The starting design is an 85-residue minibinder that lays its second and third helices against the loops and nearby strands of a YtkA-like domain-containing protein from Brevibacillus. All structures and binding effects described here are computed, and would need experiments to confirm them.

Target sequence: MPKQQMKWLGWLGAIFLLLAVTGCGGSDKKAGNIELQATQDGYQAKLEIKPGIAGVNTYTVTITNDQAQAESGQGAVLHFEMPSMDTHGKSEKELKKKKEASWQESGPHIMMPGEWQSTLEWKDDQGKDHTFLYNYEIKE

Starting binder sequence: SEEEIERTFEKTKRLILRYIRNEDDRSQFLIFLEAFYKEGNLRGLRSVNRTALQYILAHPEEGGGDEYYDEELERDLREFKRRNQ

Predicted complex (target, then binder):
């Protein structure tokens, strides 16, 4: 039994498990700002958090359909929580529709550095509800 | 320590109630303050305090209400501003 072959199969198994993670939001690091992507139901929803700190941030959401065209929809609500909190740390913000098929609002919804989770509840142009999930970290 | 938790909670609550006039933002600060207090989370309480100080300095138009001068809070604001130059 070649030892290198067993190690290679183990590595392939790990890679396969990592590739099975789809539909989860990710973070593209930029200077001070946070940009996140999530895909659900054939839509891609970008969430921008500026300046990306514990404090007051502006949250901007842009949704594109499976033809890479922007879609405004009928409503957007952004939820915030720290997975490490076990009680009342959840909050939400109803976003306002902007001219360029985007949704935006501001507030002190990110109150502490650490791991955060956001959920976007978005209603499309036909009134159907969609949910997007984002996991991200706020640095000191 | 429990003493630090109580002191940080009380000071931060006074800071929020004295200087933050936007009702939605004020409520959001108080929700987190109460949540961290219930958990005994001193690091969280200190983070709310720091975030409130940052907010107050970024929103000078809100100012204080009709409340009496609070020397401790004014000193905290001056020291915070100096340290974040």
């Amino acid at each position: 039994m070649p030892k290198q072959q067993m190690k290679w199969l183990g590595w392939l198994g790990a890679i396969f498990l990592l590739l099975a993670v789809t539909g989860c939001g990710g973070s593209d690091k930029k200077a001070g700002n946070i940009e996140l992507q999530a895909t659900q139901d054939g839509y891609q929803a970008k969430l921008e958090i500026k300046p990306g700190i514990a404090g007051v941030n502006t949250y901007t959401v842009t949704i594109t359909n499976d033809q890479a065209q922007a879609e405004s929809g009928q409503g957007a609500v952004l939820h915030f929580e720290m997975p490490s909190m076990d009680t009342h740390g959840k909050s939400e913000k109803e976003l306002k529709k902007k001219k360029e098929a985007s949704w935006q609002e501001s507030g002190p919804h990110i109150m502490m550095p650490g791991e955060w989770q956001s959920t976007l509840e978005w209603k499309d142009d036909q009134g159907k509800d969609h949910t997007f999930l984002y996991n991200y970290e706020i640095k000191e | 320590s429990e003493e630090e938790i109580e002191r940080t909670f009380e000071k931060t609550k006074r800071l929020i109630l004295r200087y933050i006039r936007n009702e939605d933002d004020r409520s959001q600060f108080l929700i987190f303050l109460e949540a961290f207090y219930k958990e005994g989370n001193l690091r969280g309480l200190r983070s709310v305090n720091r975030t409130a100080l940052q907010y107050i300095l970024a929103h000078p138009e809100e100012g204080g209400g009709d409340e009496y001068y609070d020397e401790e809070l004014e000193r905290d604001l001056r020291e915070f501003k100096r340290r974040n130059q």

On binder helix 2, Asp25, Gln28 and Phe29 gather around target Pro108, while Phe32 and Phe36 meet a patch that includes target Met85, Met111 and Met112. On helix 3, Ser47 and Thr51 hydrogen-bond to the backbone of target Met111. Each trial is compared with the reference, the best design so far, which is initially this one.

## Trial 1: Ala35Met

Binder Ala35, on helix 2, rests against target His88. What does a longer, flexible methionine do here?

Prediction: Binding is about as likely as before, by the model. Met35 keeps His88 and reaches target Met85, but binder Phe36 loses its contact with Met85, so gains and losses may cancel. The reference stands.

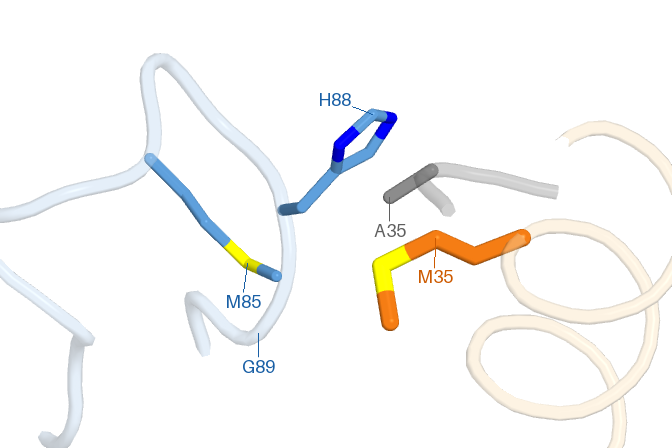
Ala35Met beside target Met85, His88 and Gly89, with the old side chain gray, the new one orange and target residues blue. Throughout, dashed lines are the polar contacts of just the one model drawn; the text goes by what most predictions agree on, which may be fewer bonds.

## Trial 2: Val48Tyr and Tyr55Ala

On binder helix 3, Val48 grazes target Met111 and Tyr55 leans on target Val56. What if the first grows to tyrosine while the second shrinks to alanine?

Prediction: The model finds this variant far less likely to bind and cannot place it reliably. Crowding at position 48 or lost packing at 55 could be responsible, but the trial cannot separate them. Neither change is kept.

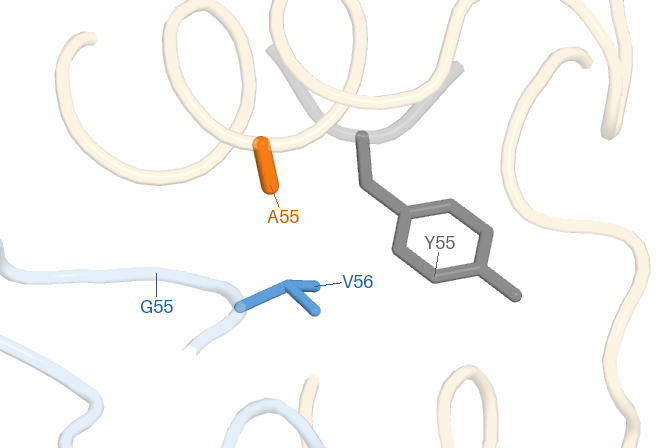
Tyr55Ala with target Gly55 and Val56.

## Trial 3: Phe36Gly

The ring of binder Phe36, on helix 2, lies against target Met85 and Met112. How does the design respond to glycine, which has no side chain?

Prediction: The computed likelihood of binding hardly moves, and Phe36 stays. Gly36 only brushes Met112, but binder Phe32 now packs against that methionine and may compensate.

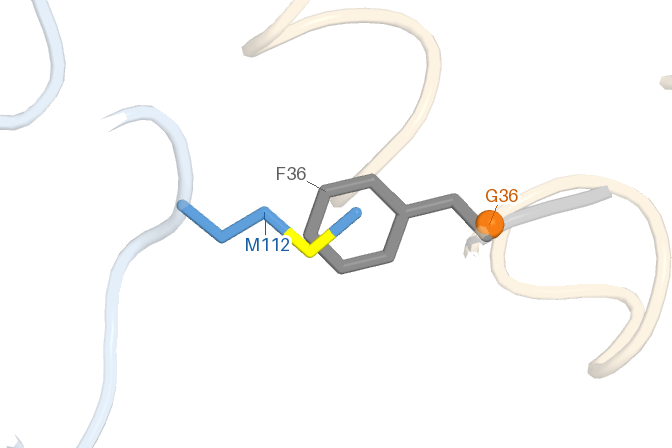
Phe36Gly near target Met112, with the old binder overlaid on the new pose.

## Trial 4: His59Met

Binder His59 sits in a loop, just within reach of target Val56. Does a hydrophobic methionine make a difference?

Prediction: By the model, the variant is about equally likely to bind. Met59 finds no lasting partner on the target, which suggests a peripheral position. The reference is unchanged.

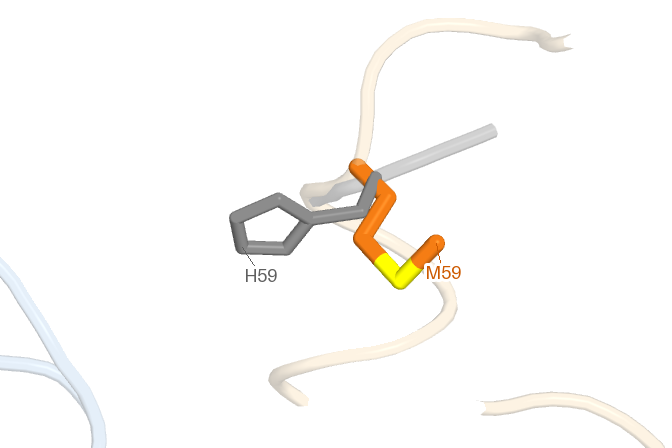
His59Met, with the old binder overlaid on the new pose and no target residue near enough to draw.

## Trial 5: Gln54Glu

Binder Gln54, on helix 3, makes glancing contact with target Ala54. What follows from a similar shape with a negative charge?

Prediction: Modelled binding is about as likely either way, so Gln54 remains. Glu54 touches Ala54 just as lightly, probably too lightly for its chemistry to matter.

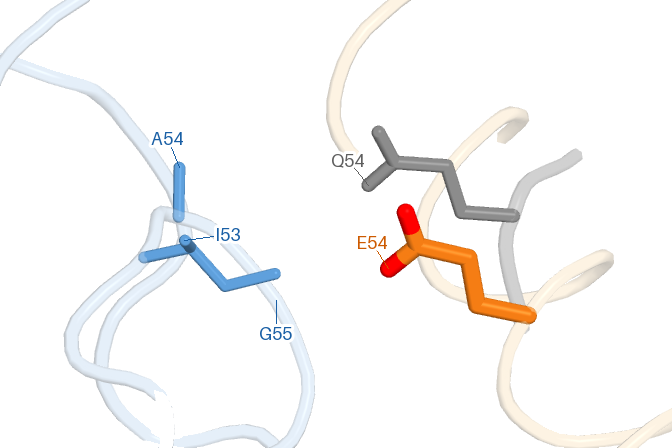
Gln54Glu alongside target Ile53, Ala54 and Gly55.

## Trial 6: Asp25Glu

Binder Asp25, on helix 2, sits against target Pro108. What happens when its acidic group extends one carbon farther?

Prediction: The model sees no real shift in the chance of binding. Glu25 trades the proline contact for a salt bridge to target Lys93, apparently an even exchange. The change is set aside.

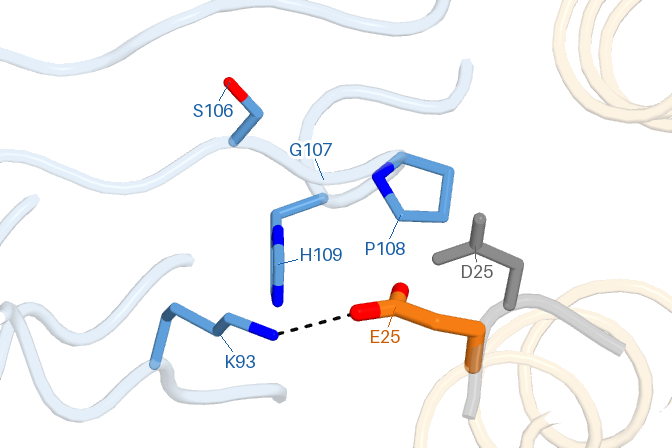
Asp25Glu among target Lys93, Ser106, Gly107, Pro108 and His109.

## Trial 7: Asp25Tyr

With binder Asp25 still against target Pro108, how does an aromatic tyrosine compare?

Prediction: This design is more likely to bind, by the model, and becomes the reference. Tyr25 spreads across target Ser106, Gly107 and Pro108, where a strand runs into a loop. A flat ring plausibly suits this surface because glycine leaves the backbone accessible and proline offers a nonpolar face.

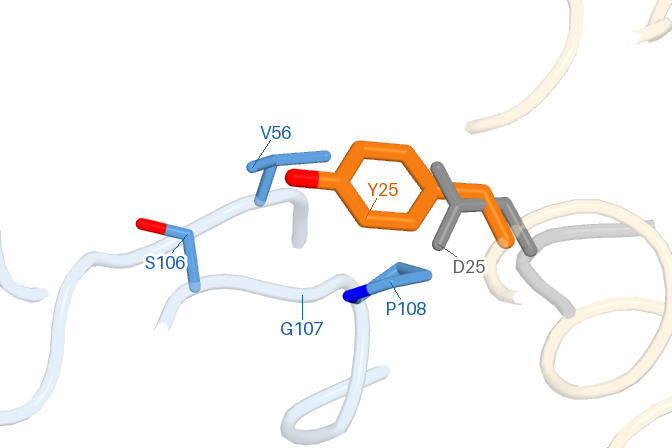
Asp25Tyr with target Val56, Ser106, Gly107 and Pro108.

## Trial 8: Tyr25Gln

Binder Tyr25 now covers target Ser106 through Pro108. What does a polar, flexible glutamine do in its place?

Prediction: Binding becomes less likely in the model, so Tyr25 is retained. Gln25 hydrogen-bonds to the Ser106 backbone but gives up the packing. Together with the two acidic residues, this suggests that broad coverage is worth more here than a polar link.

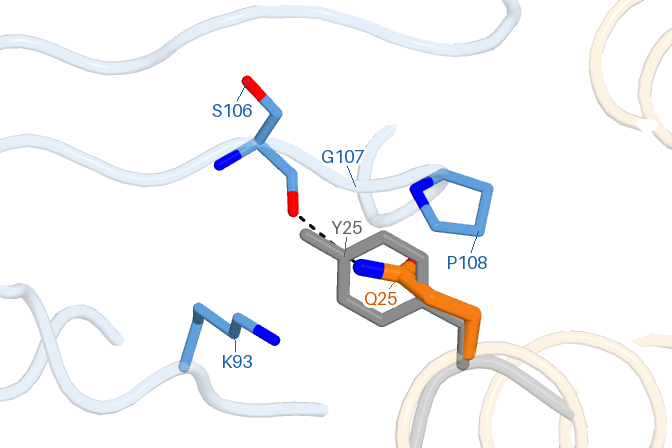
Tyr25Gln near target Lys93, Ser106, Gly107 and Pro108, with the old binder overlaid on the new pose.

## Trial 9: Asp24Pro

Binder Asp24, on helix 2, only skims target Lys93. How does a rigid proline fare there?

Prediction: The proline variant is less likely to bind, by the model, and is dropped. Pro24 has no consistent target contact. So small a difference in contacts explains little, though losing the charge near Lys93 or constraining the backbone may contribute.

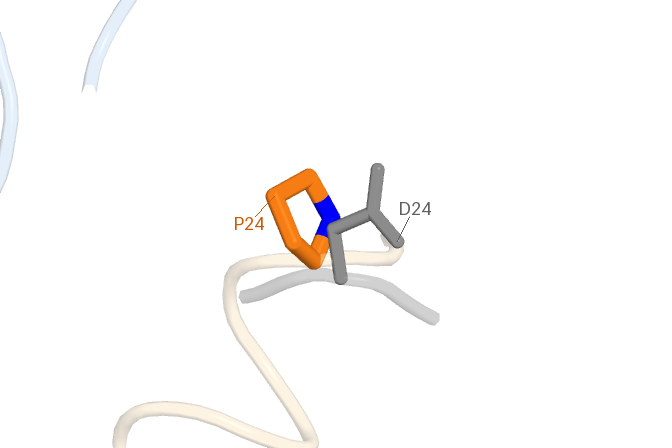
Asp24Pro, with the old binder overlaid on the new pose and no target residue close enough to show.

## Trial 10: Gly44Glu

Binder Gly44, on helix 3, lies at the edge of contact with target Met112. What comes of adding a glutamate side chain?

Prediction: Binding is far less likely, by the model, and no dependable pose emerges. A charged side chain may be hard to accommodate beside the nonpolar methionine. Gly44 stays.

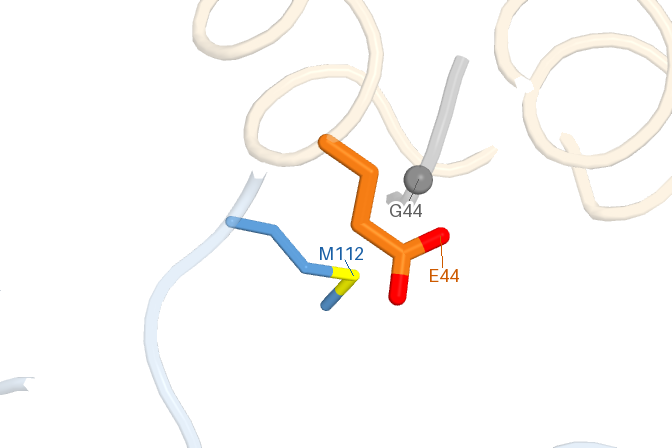
Gly44Glu next to target Met112.

## Trial 11: Thr51Phe

Binder Thr51, on helix 3, nestles against target Gly55 and Met111. What is the effect of a large hydrophobic ring here?

Prediction: The model rates the design far less likely to bind and leaves its placement uncertain. The helix probably runs too close to the target to admit phenylalanine. The reference keeps Thr51.

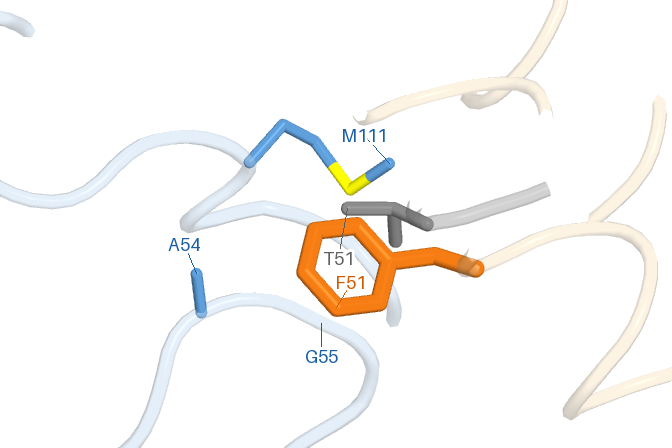
Thr51Phe with target Ala54, Gly55 and Met111.

## Trial 12: Arg50Pro

Binder Arg50, also on helix 3, has no persistent contact with the target. Does replacing it with proline matter?

Prediction: Computed binding becomes far less likely, with no trustworthy arrangement of the complex, and the change is rejected. Proline lacks the backbone hydrogen needed for helical hydrogen bonding, so it may distort the helix that presents binder Ser47 and Thr51.

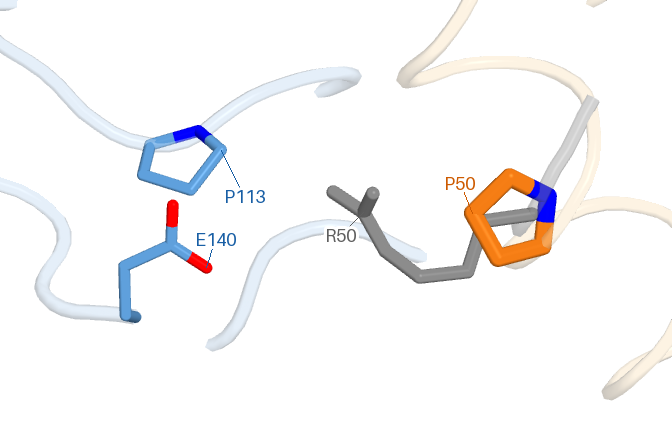
Arg50Pro near target Pro113 and Glu140, with the variant overlaid on the earlier design's pose.

## Trial 13: Gly44Lys

Binder Gly44 still just reaches target Met112. What about a positively charged lysine there?

Prediction: It is less likely to bind than the reference, by the model, though the setback is smaller than with glutamate. Lys44 lies against Met112, perhaps tolerated better for its long hydrocarbon stem. Both results suggest a site that disfavors bulk or charge, and glycine remains.

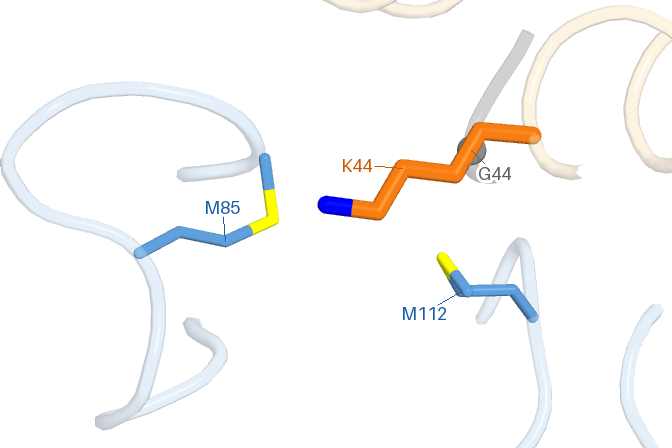
Lys44 replacing glycine (Gly44Lys), with target Met85 and Met112.

## Trial 14: Phe32Trp

In the reference, binder Phe32 on helix 2 meets target His109, Met111 and Trp116. How does the larger tryptophan compare?

Prediction: The design is far more likely to bind, by the model, and takes over as the reference. Trp32 contacts target Met85, Ser91, Met111 and Trp116 and hydrogen-bonds to the His109 backbone. Its indole probably fills this largely nonpolar site more fully while supplying a donor that phenylalanine lacks.

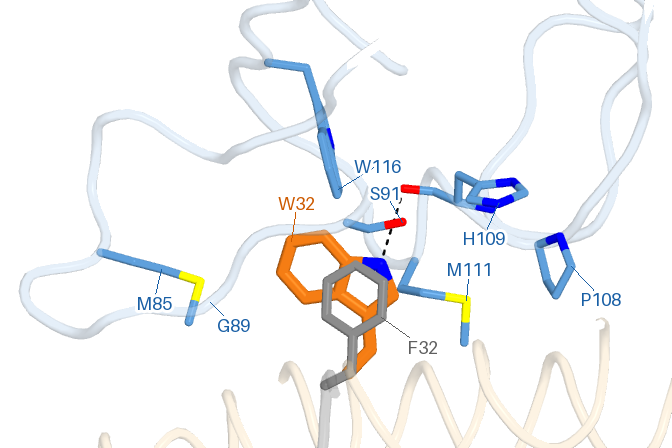
Phe32Trp amid target Met85, Gly89, Ser91, Pro108, His109, Met111 and Trp116.

## Trial 15: Gln28Thr and Tyr68Glu

Binder Gln28, on helix 2, hydrogen-bonds to target Ser91 and His109 and presses against Pro108 and His109. Binder Tyr68, in a loop, has no regular target partner. What if they become threonine and glutamate, respectively?

Prediction: Together they make binding more likely in the model, and both enter the reference. Thr28 keeps the packing without the hydrogen bonds, while Glu68 stays off the interface. A compact residue may fit better beside binder Trp32, but neither change can be credited alone.

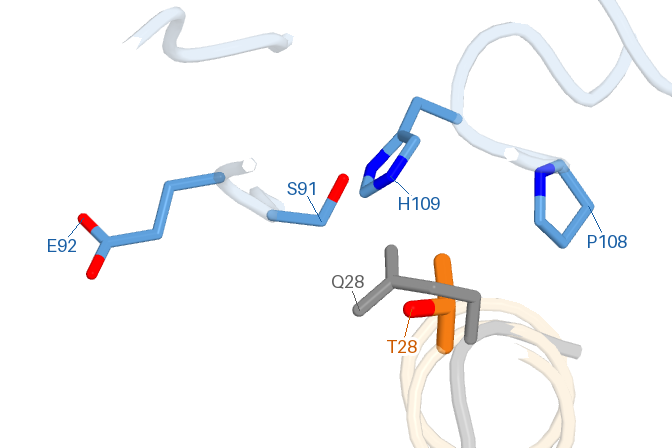
Gln28Thr with target Ser91, Glu92, Pro108 and His109.

## Trial 16: Thr28His

Binder Thr28 rests on target Pro108 and His109. What does a histidine ring do in that space?

Prediction: By the model, this variant is far less likely to bind, so Thr28 stays. His28 keeps both contacts, reaches target Met111 and hydrogen-bonds to the Pro108 backbone. However, binder Asp24 loses a salt bridge to target Lys93, and binder Tyr25 and Trp32 lose touch with target Val56 and Ser91, respectively. The ring may gain its contacts by displacing its neighbors.

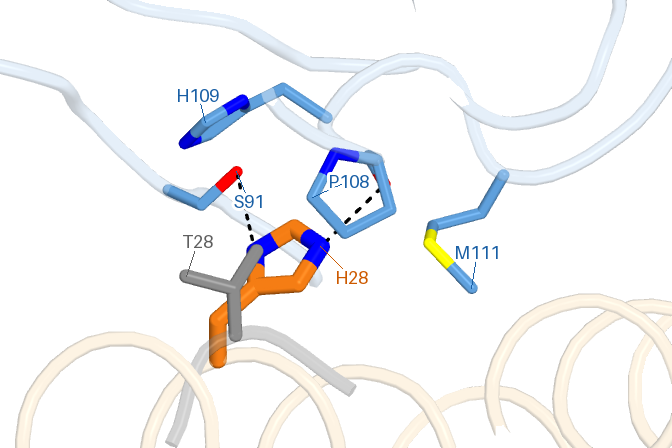
Thr28His beside target Ser91, Pro108, His109 and Met111.

## What this target wants

The best design overall comes from trial 15 and carries Asp25Tyr, Gln28Thr, Phe32Trp and Tyr68Glu. It is far more likely to bind than the starting design, by the model, and its interface is confidently predicted.

Final binder sequence: SEEEIERTFEKTKRLILRYIRNEDYRSTFLIWLEAFYKEGNLRGLRSVNRTALQYILAHPEEGGGDEEYDEELERDLREFKRRNQ

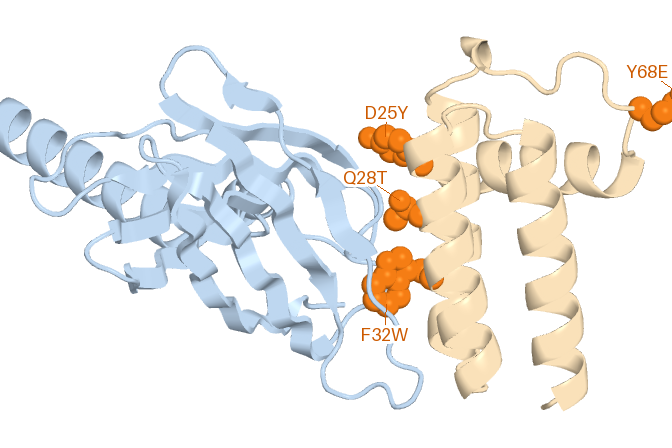
The whole final complex, with the target pale blue, the binder pale orange and side chains that differ from the start as orange spheres.

On binder helix 2, the predictions favor tryptophan at 32, against target Met85, Met111 and Trp116, and tyrosine at 25, over target Gly107 and Pro108. In the final complex Trp32 hydrogen-bonds to target Ser91, so its packing looks more consistent than its polar partner. Between these rings they favor a compact threonine at 28, tested only alongside Glu68, and disfavor histidine. Nearby, binder Asp24 supplies an acid for target Lys93.

On helix 3, they favor keeping the small Gly44 and Thr51 facing target Met112 and Met111, while binder positions 35, 36, 54 and 59 tolerate the changes tried. The predictions argue against long charged side chains at 44, a bulky ring at 51, proline at 24 or 50, and Val48Tyr combined with Tyr55Ala.